# Side-chain swaps in a nanobody against a STAS-like domain

The target is a STAS-like domain-containing protein from Comamonadaceae: MTTSTFEFHMGKLETKMATRPNGQAFLEDVLVALSLYEEVVIDFADRAPTPSFADQCLGSLAAQLGLTAFKQRVKLKNVSPSARPLVKHVILSRAAIVSPDTAYS

The starting binder is a nanobody (VHH): QVQLVESGGGLVQAGGSLRLSCAASGSISDAKQVGWYRQAPGKQRELVAAIIGPDFPNYADSVKGRFTLSRDNAKNTVYLQMNSLKPEDTAVYYCNVVLTESYWGQGTQVTVSS

In silico complex, binder last:
């Protein structure tokens, strides 16, 4: 195994996954992890971020990496079912470029 | 700009314990990551334990349950408590603190004999 991985466990946070300042702080932590590790895992522990938190951290991350690198380097797990559409929307809308090879006839 | 001084390494019997310390010359309370890496002869440097921000510890599977990372921000010191040591833990252990830039100590040798 050649992949180094850092895992963020969001279930033990005392701060809520809410607000843009908290999303910005988390984005900075994830960017540090990406500078040191090949892969980052974010375990949401079945919790739901607010739209502002998700956009500021996951949206900005997707915009910086692009969709291909995001999918390769960032793994999300245990996203609350109620939050999955929000998280997907934020990532896809912010990634800037959608690959034509994902289209089906 | 930040100097890291490691101590606590040495020779220990298998099953024994050591506590590594890393004293920083400046504040580590705003560090993005503090942690420990190790490198055995002929192997790549690997993560042992790190904490990113105040809330996110991460341990290598090979040390989970045996090693504990902690820090004392008032003393600007990072610790690694190593219990139940095994010969495969033999390596040079490096302290890491990431602020604006990444800072590394010079390493401390840990040798575990059977």

The site combines a target helix bearing Phe26, Asp29, Val32, Ala33 and Leu36, a strand running from Phe6 to His9, and loop residues including Leu13 and Tyr37. Numbering is sequential along each chain and follows no antibody scheme. All structures and binding effects here are computed, not measured.

## I52V + G53R + N58S

In the binder's CDR2, Ile52 rests against target Phe6, Asp29, Val32 and Ala33. Binder Gly53 grazes Asp29, and Asn58 meets target Phe6 and hydrogen-bonds to the Thr5 backbone. The variant is one to drop, with far worse predicted binding. No reliable pose emerges, so contacts cannot say which swap is responsible.

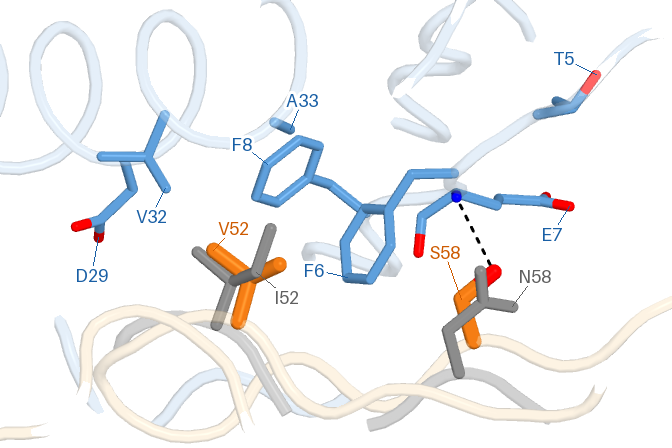
I52V and N58S, with old side chains in gray, new ones in orange and target residues, including Phe6 and Val32, in blue. In every panel, a dashed line is a polar contact in that particular model; the text goes by what most predictions agree on, which may be fewer bonds.

## P54K + D55R + P57L

Binder Pro54 has no steady partner, Asp55 lies against target Leu13, and Pro57 brushes target Glu7. With these swaps, the binder is predicted to bind more readily, and all three carry forward. Arg55 forms a salt bridge with target Asp29, while Lys54 and Leu57 make little contact. Charge pairing is a plausible reason, though no swap is isolated.

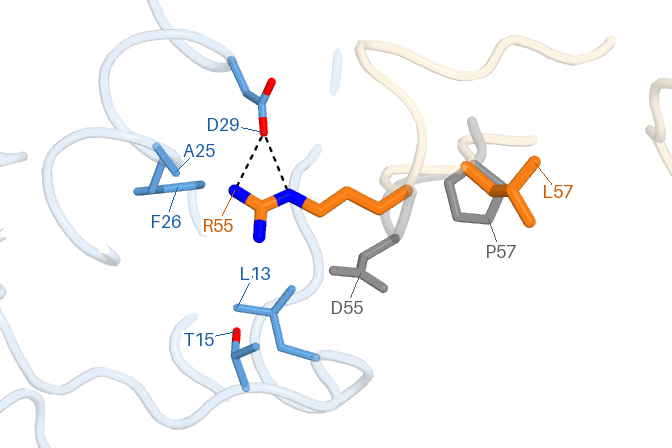
D55R and P57L with target Leu13, Ala25 and Asp29.

## F56G + N58D

Binder Phe56 sits among target Phe6, Phe8, Leu13, Phe26 and Asp29, and binder Asn58 touches Phe6. The variant is computed to bind worse. Gly56 hydrogen-bonds through its backbone to target Asp29, Asp58 bonds to target His9, and neighbouring contacts shift. These polar bonds may not repay the loss of aromatic packing.

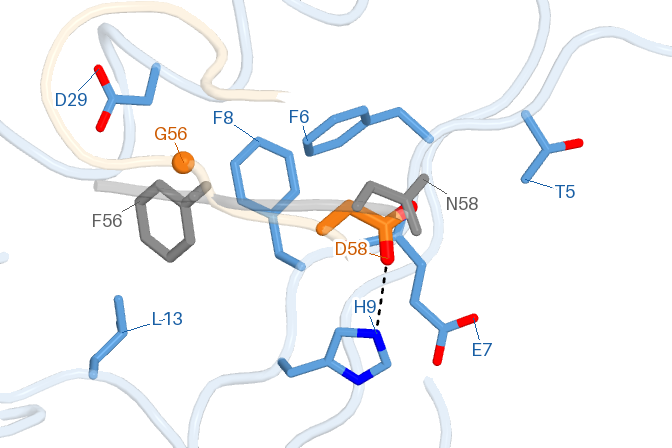
F56G and N58D with target Phe6, Phe8, His9 and Asp29.

## I52V + G53F + F56Y

Binder Ile52 and Phe56 both reach target Phe6 and Asp29, while Gly53 skims the latter. The prediction flags a large affinity loss. The binder has no dependable placement; two larger side chains might crowd the loop, but that is conjecture.

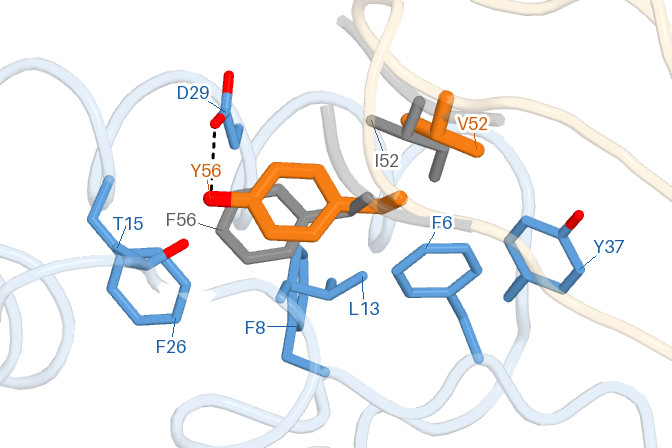
F56Y and I52V with target Phe6, Phe8 and Phe26.

## K32L + F56E + V98F

Binder Lys32 in CDR1 touches target Val32, Phe56 occupies the target's aromatic patch, and Val98 in CDR3 meets target Leu36. This design is set aside, with much weaker predicted binding. Its pose is unresolved. A carboxylate among phenylalanines could be costly, although the other swaps may contribute.

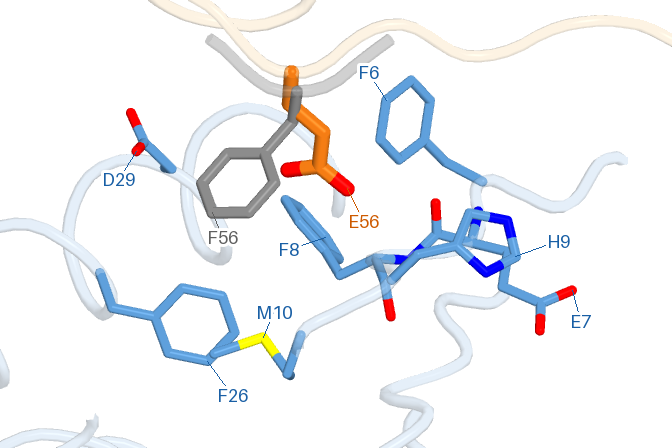
F56E, laid onto the earlier design's pose, with target Phe6, Phe8 and Phe26.

## I52V + R55F + L57I

Binder Ile52 spans the target's strand and helix, Arg55 pairs with target Asp29, and Leu57 grazes target His9. The binder is now expected to bind less readily. Val52 no longer reaches Asp29, Phe55 hardly engages, and the hydrogen bond between binder Tyr37 and target Tyr37 disappears. Losing the salt bridge probably contributes.

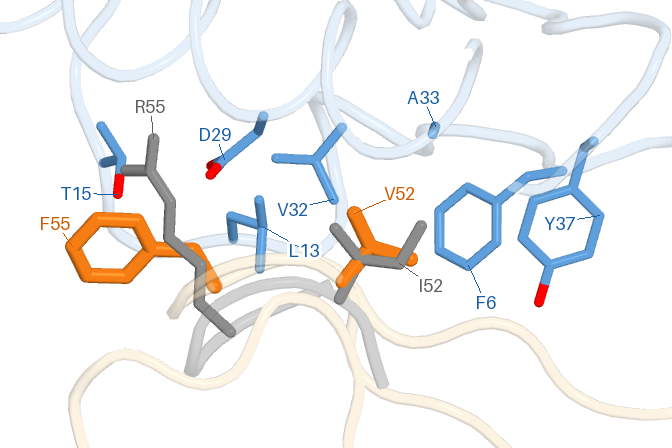
I52V and R55F with target Phe6, Leu13 and Asp29.

## I52V + R55I

Binder Ile52 and Arg55 both contact target Asp29; this time Leu57 stays. The variant binds worse in the model. Val52 keeps target Phe6, Val32 and Ala33, and Ile55 settles against target Leu13. That nonpolar contact apparently falls short of replacing the two lost with Asp29.

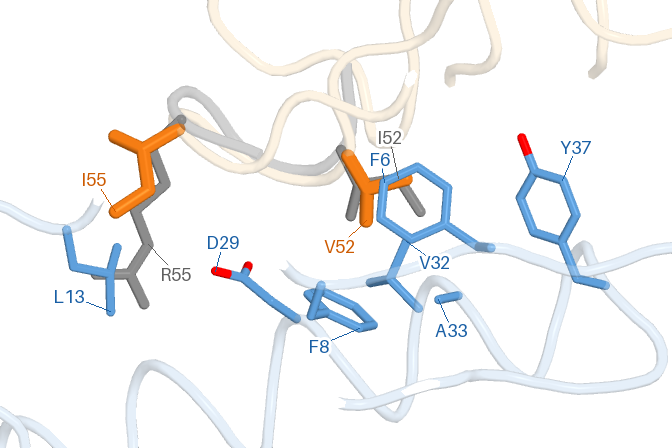
I52V and R55I with target Leu13, Asp29 and Val32.

## R55Q + N58R + V98I

Binder Arg55, Asn58 and Val98 contact target Asp29, Phe6 and Leu36, respectively. A steep fall in affinity is predicted. Glutamine cannot form a salt bridge, but without a trustworthy pose the cause stays open.

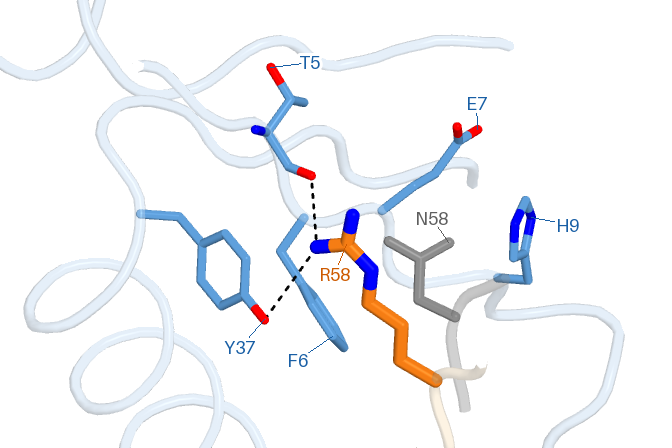
N58R with target Phe6, Glu7 and His9.

## R55L + V98Y

Binder Arg55 holds the salt bridge to target Asp29, and Val98 touches only target Leu36. The prediction is roughly no gain, no loss, and the best design so far stays. Leu55 leans on target Leu13, while Tyr98 covers target Val32 and Leu36. Broader helix packing may offset the missing charge pair.

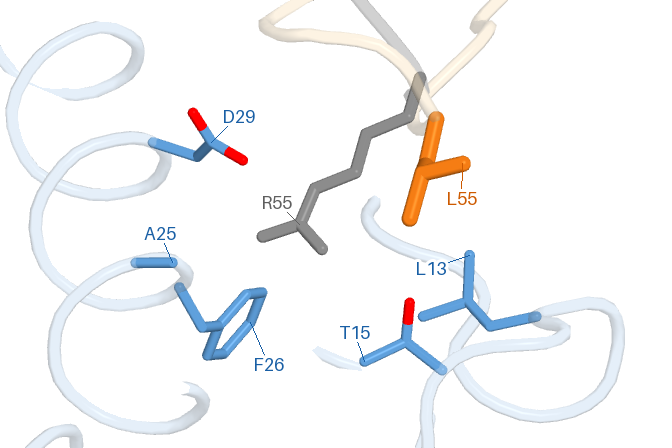
R55L with target Leu13, Phe26 and Asp29.

## K32I + I52L + R55V

Binder Lys32 and Ile52 share target Val32, and Arg55 pairs with target Asp29. With these swaps, the binder is predicted to bind far less readily. No clear pose is available to explain why, but adding hydrophobic side chains is evidently not enough.

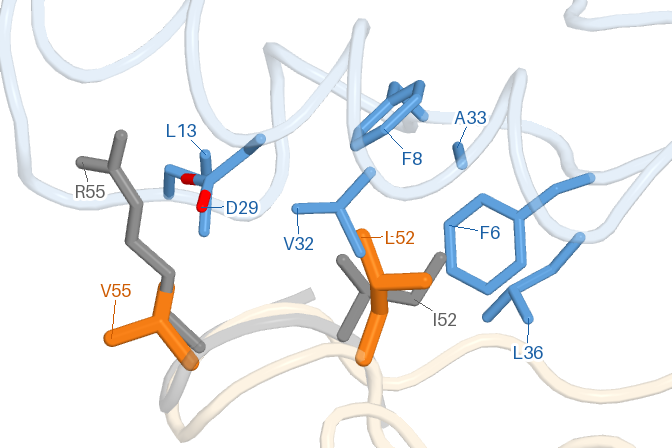
I52L and R55V with target Phe6, Asp29 and Val32.

## F56G

Binder Phe56, which contacts target Phe6, Phe8, Leu13, Phe26 and Asp29, now changes alone. The variant is predicted to bind worse. Gly56 makes a backbone hydrogen bond to Asp29, while binder Ile52 leaves Asp29 and picks up target Phe8 and Tyr37. In this loop, the rearrangement seems not to make up for the ring.

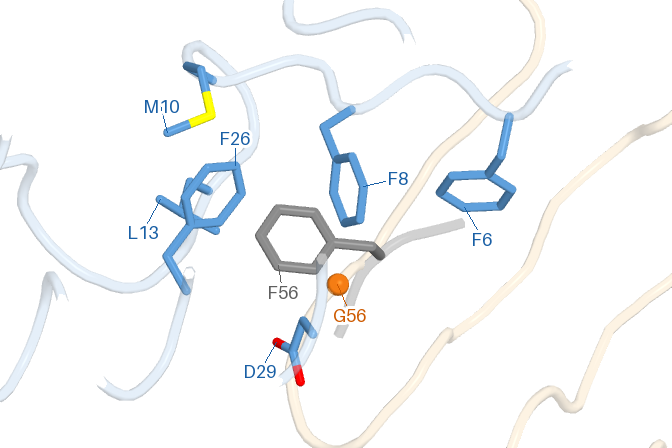
F56G with target Phe6, Phe8, Phe26 and Asp29.

## I52V + N58D

Binder Ile52 touches target Phe6, Asp29, Val32 and Ala33, whereas Asn58 meets only Phe6. The prediction flags an affinity gain, making this the best design so far. Val52 retains Phe6 and Val32. Asp58 lies along target Phe6 and Glu7, hydrogen-bonding to the Glu7 backbone and to His9. A firmer hold on the strand may explain the gain, though the swaps come as a pair.

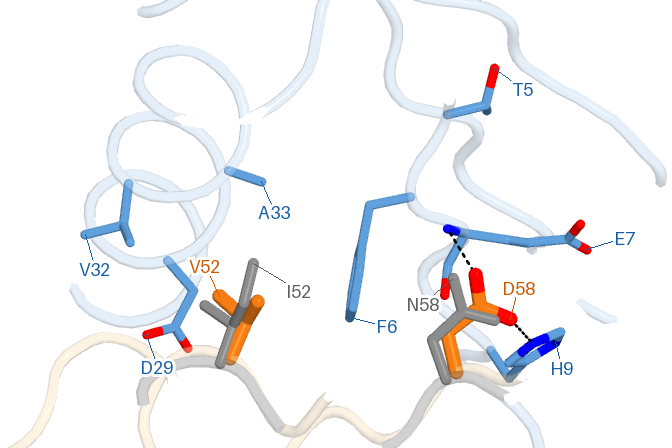
I52V and N58D with target Phe6, Glu7, His9 and Val32.

## Q33R + L57P + D58S

Binder Gln33 touches target Leu36 and hydrogen-bonds to target Tyr37. Binder Leu57 skims the strand that Asp58 grips. This variant is dropped, as modelled binding is far worse. Arg33 loses Leu36, Pro57 has no steady contact, and Ser58 keeps the bond to target Glu7 but not to His9. Framework contacts with target Tyr37 also vanish, so several losses may add up.

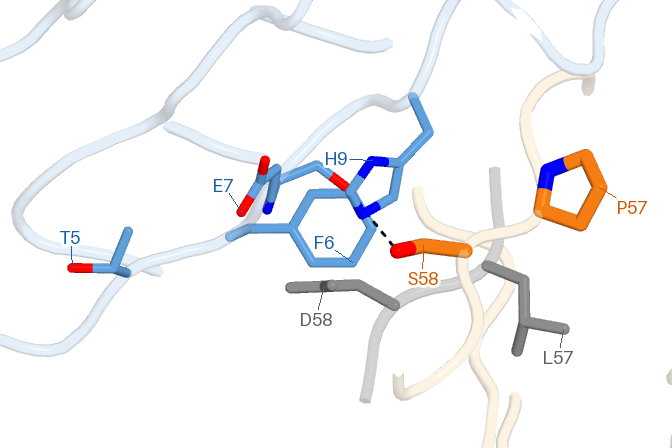
D58S and L57P with target Phe6, Glu7 and His9.

## F56V + L57I + D58V

Binder Phe56 fills the aromatic patch, Leu57 brushes the strand, and Asp58 bonds to target Glu7 and His9. The binder is now expected to bind much less readily, and its placement is uncertain. A valine side chain cannot make Asp58's hydrogen bonds, which is one possible cause.

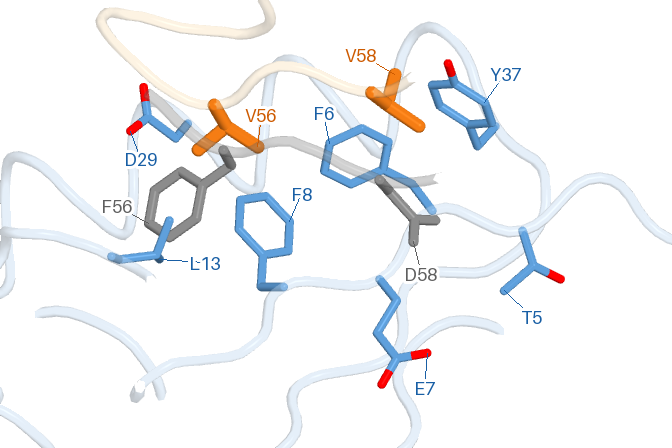
F56V and D58V with target Phe6, Glu7 and Phe8.

## V98I

Binder Val98 rests on target Leu36, and the swap adds one carbon. The variant is computed to bind worse. Ile98 still touches Leu36, so the contacts do not explain the result.

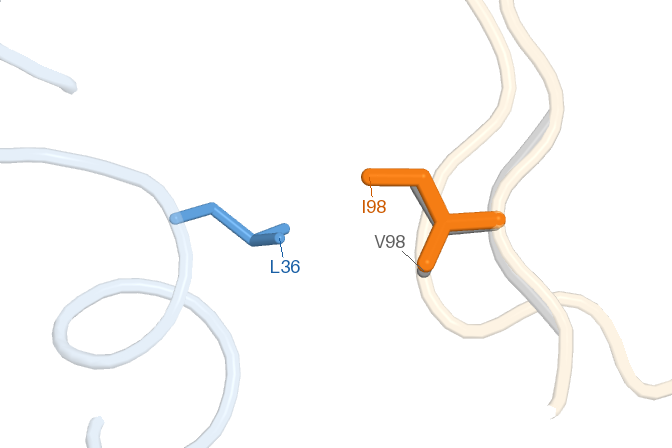
V98I with target Leu36.

## R55A + D58N + V98K

Binder Arg55 pairs with target Asp29, Asp58 bonds to target Glu7 and His9, and Val98 meets target Leu36. A large affinity loss is predicted. Ala55 and Lys98 scarcely reach their partners, and Asn58 keeps only target Phe6. Loosening helix and strand together is the likely cost.

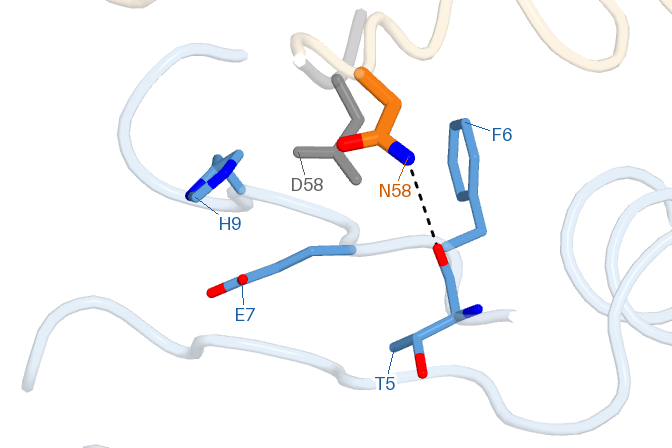
D58N with target Phe6, Glu7 and His9.

## F56G

Binder Phe56, now in a loop with Val52 and Asp58, touches target Phe6, Phe8, Met10, Leu13, Phe26 and Asp29. The variant is a keeper, with far better predicted binding. Gly56 itself makes only glancing contacts. Binder Lys54 gains a backbone hydrogen bond to target Asp29, Val52 reaches target Ala33, and Leu47 meets target Met1. Some contacts with target Leu36 and Tyr37 are lost.

Removing the ring may let this loop settle differently. The earlier F56G + N58D design differs from this one only in having Ile52, so the benefit appears to depend on the smaller valine there.

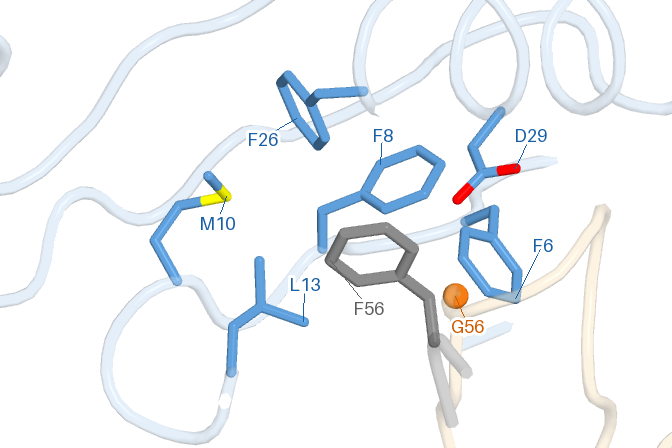
F56G with target Phe6, Phe8, Met10 and Asp29.

## V52N

Binder Val52 nestles among target Phe6, Val32 and Ala33. With this swap, the binder is predicted to bind far less readily, and no convincing pose remains. Asparagine is similar in size but polar, and it probably sheds water here without finding hydrogen-bond partners.

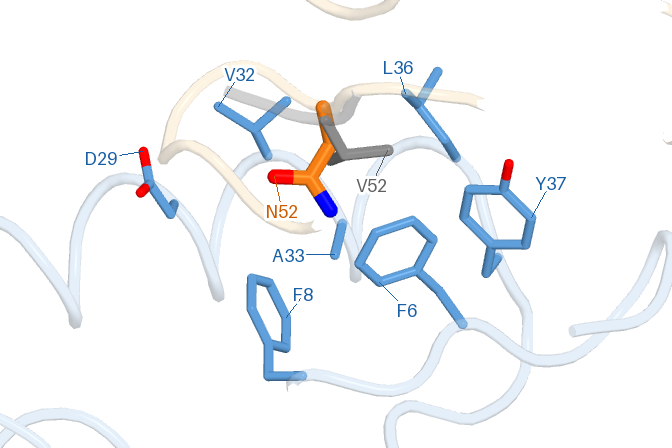
V52N, laid onto the earlier design's pose, with target Phe6, Val32 and Ala33.

## Y59M

Binder Tyr59 shares a backbone-to-backbone hydrogen bond with target Met1. The variant binds worse in the model. Met59 lacks that bond and only grazes target His9, while binder Leu47 loses target Met1 and Tyr37. New bonds form to target Thr15 and Asp29, but seemingly do not compensate. The tyrosine ring may help position its own backbone.

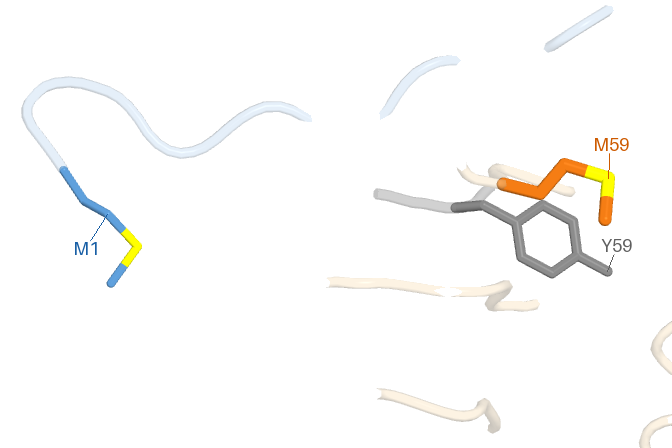
Y59M with target Met1.

## The resulting design

The best design overall carries I52V + P54K + D55R + F56G + P57L + N58D. Its interface is modelled with confidence, and it is predicted to bind far better than the start.

Its sequence is: QVQLVESGGGLVQAGGSLRLSCAASGSISDAKQVGWYRQAPGKQRELVAAIVGKRGLDYADSVKGRFTLSRDNAKNTVYLQMNSLKPEDTAVYYCNVVLTESYWGQGTQVTVSS

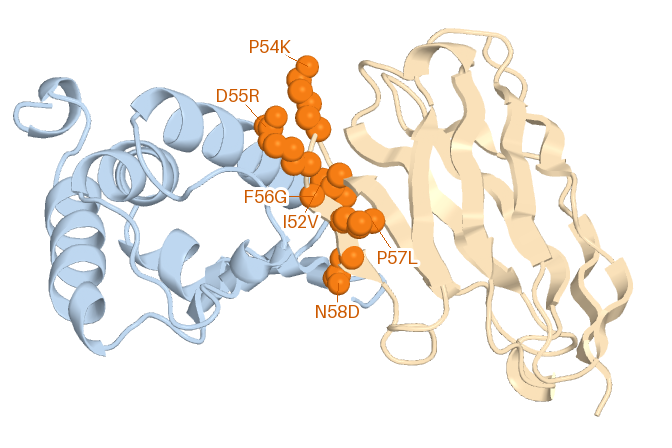
The whole final complex, with the target pale blue, the binder pale orange and side chains that differ from the start as orange spheres.

## What this target wants from a binder

The predictions favor a CDR2 that joins the target's helix to its strand. Binder position 52 suits a small nonpolar side chain, valine, against target Phe6, Val32 and Ala33. Arginine at 55 pairs with target Asp29, and aspartate at 58 bonds to target His9 and the Met1 and Glu7 backbones. With Val52 and Asp58 present, glycine is favored at 56; alongside Ile52, phenylalanine does better.

Around this core, the predictions favor keeping binder Tyr59 beside target Met1, while binder Lys32, Gln33 and Leu47 cover target Val32, Leu36 and Tyr37. They argue against polar asparagine at 52, isoleucine at 98, and giving up the polar contacts at 55 or 58 without compensation. They also show that a swap must be judged together with its neighbours in the loop.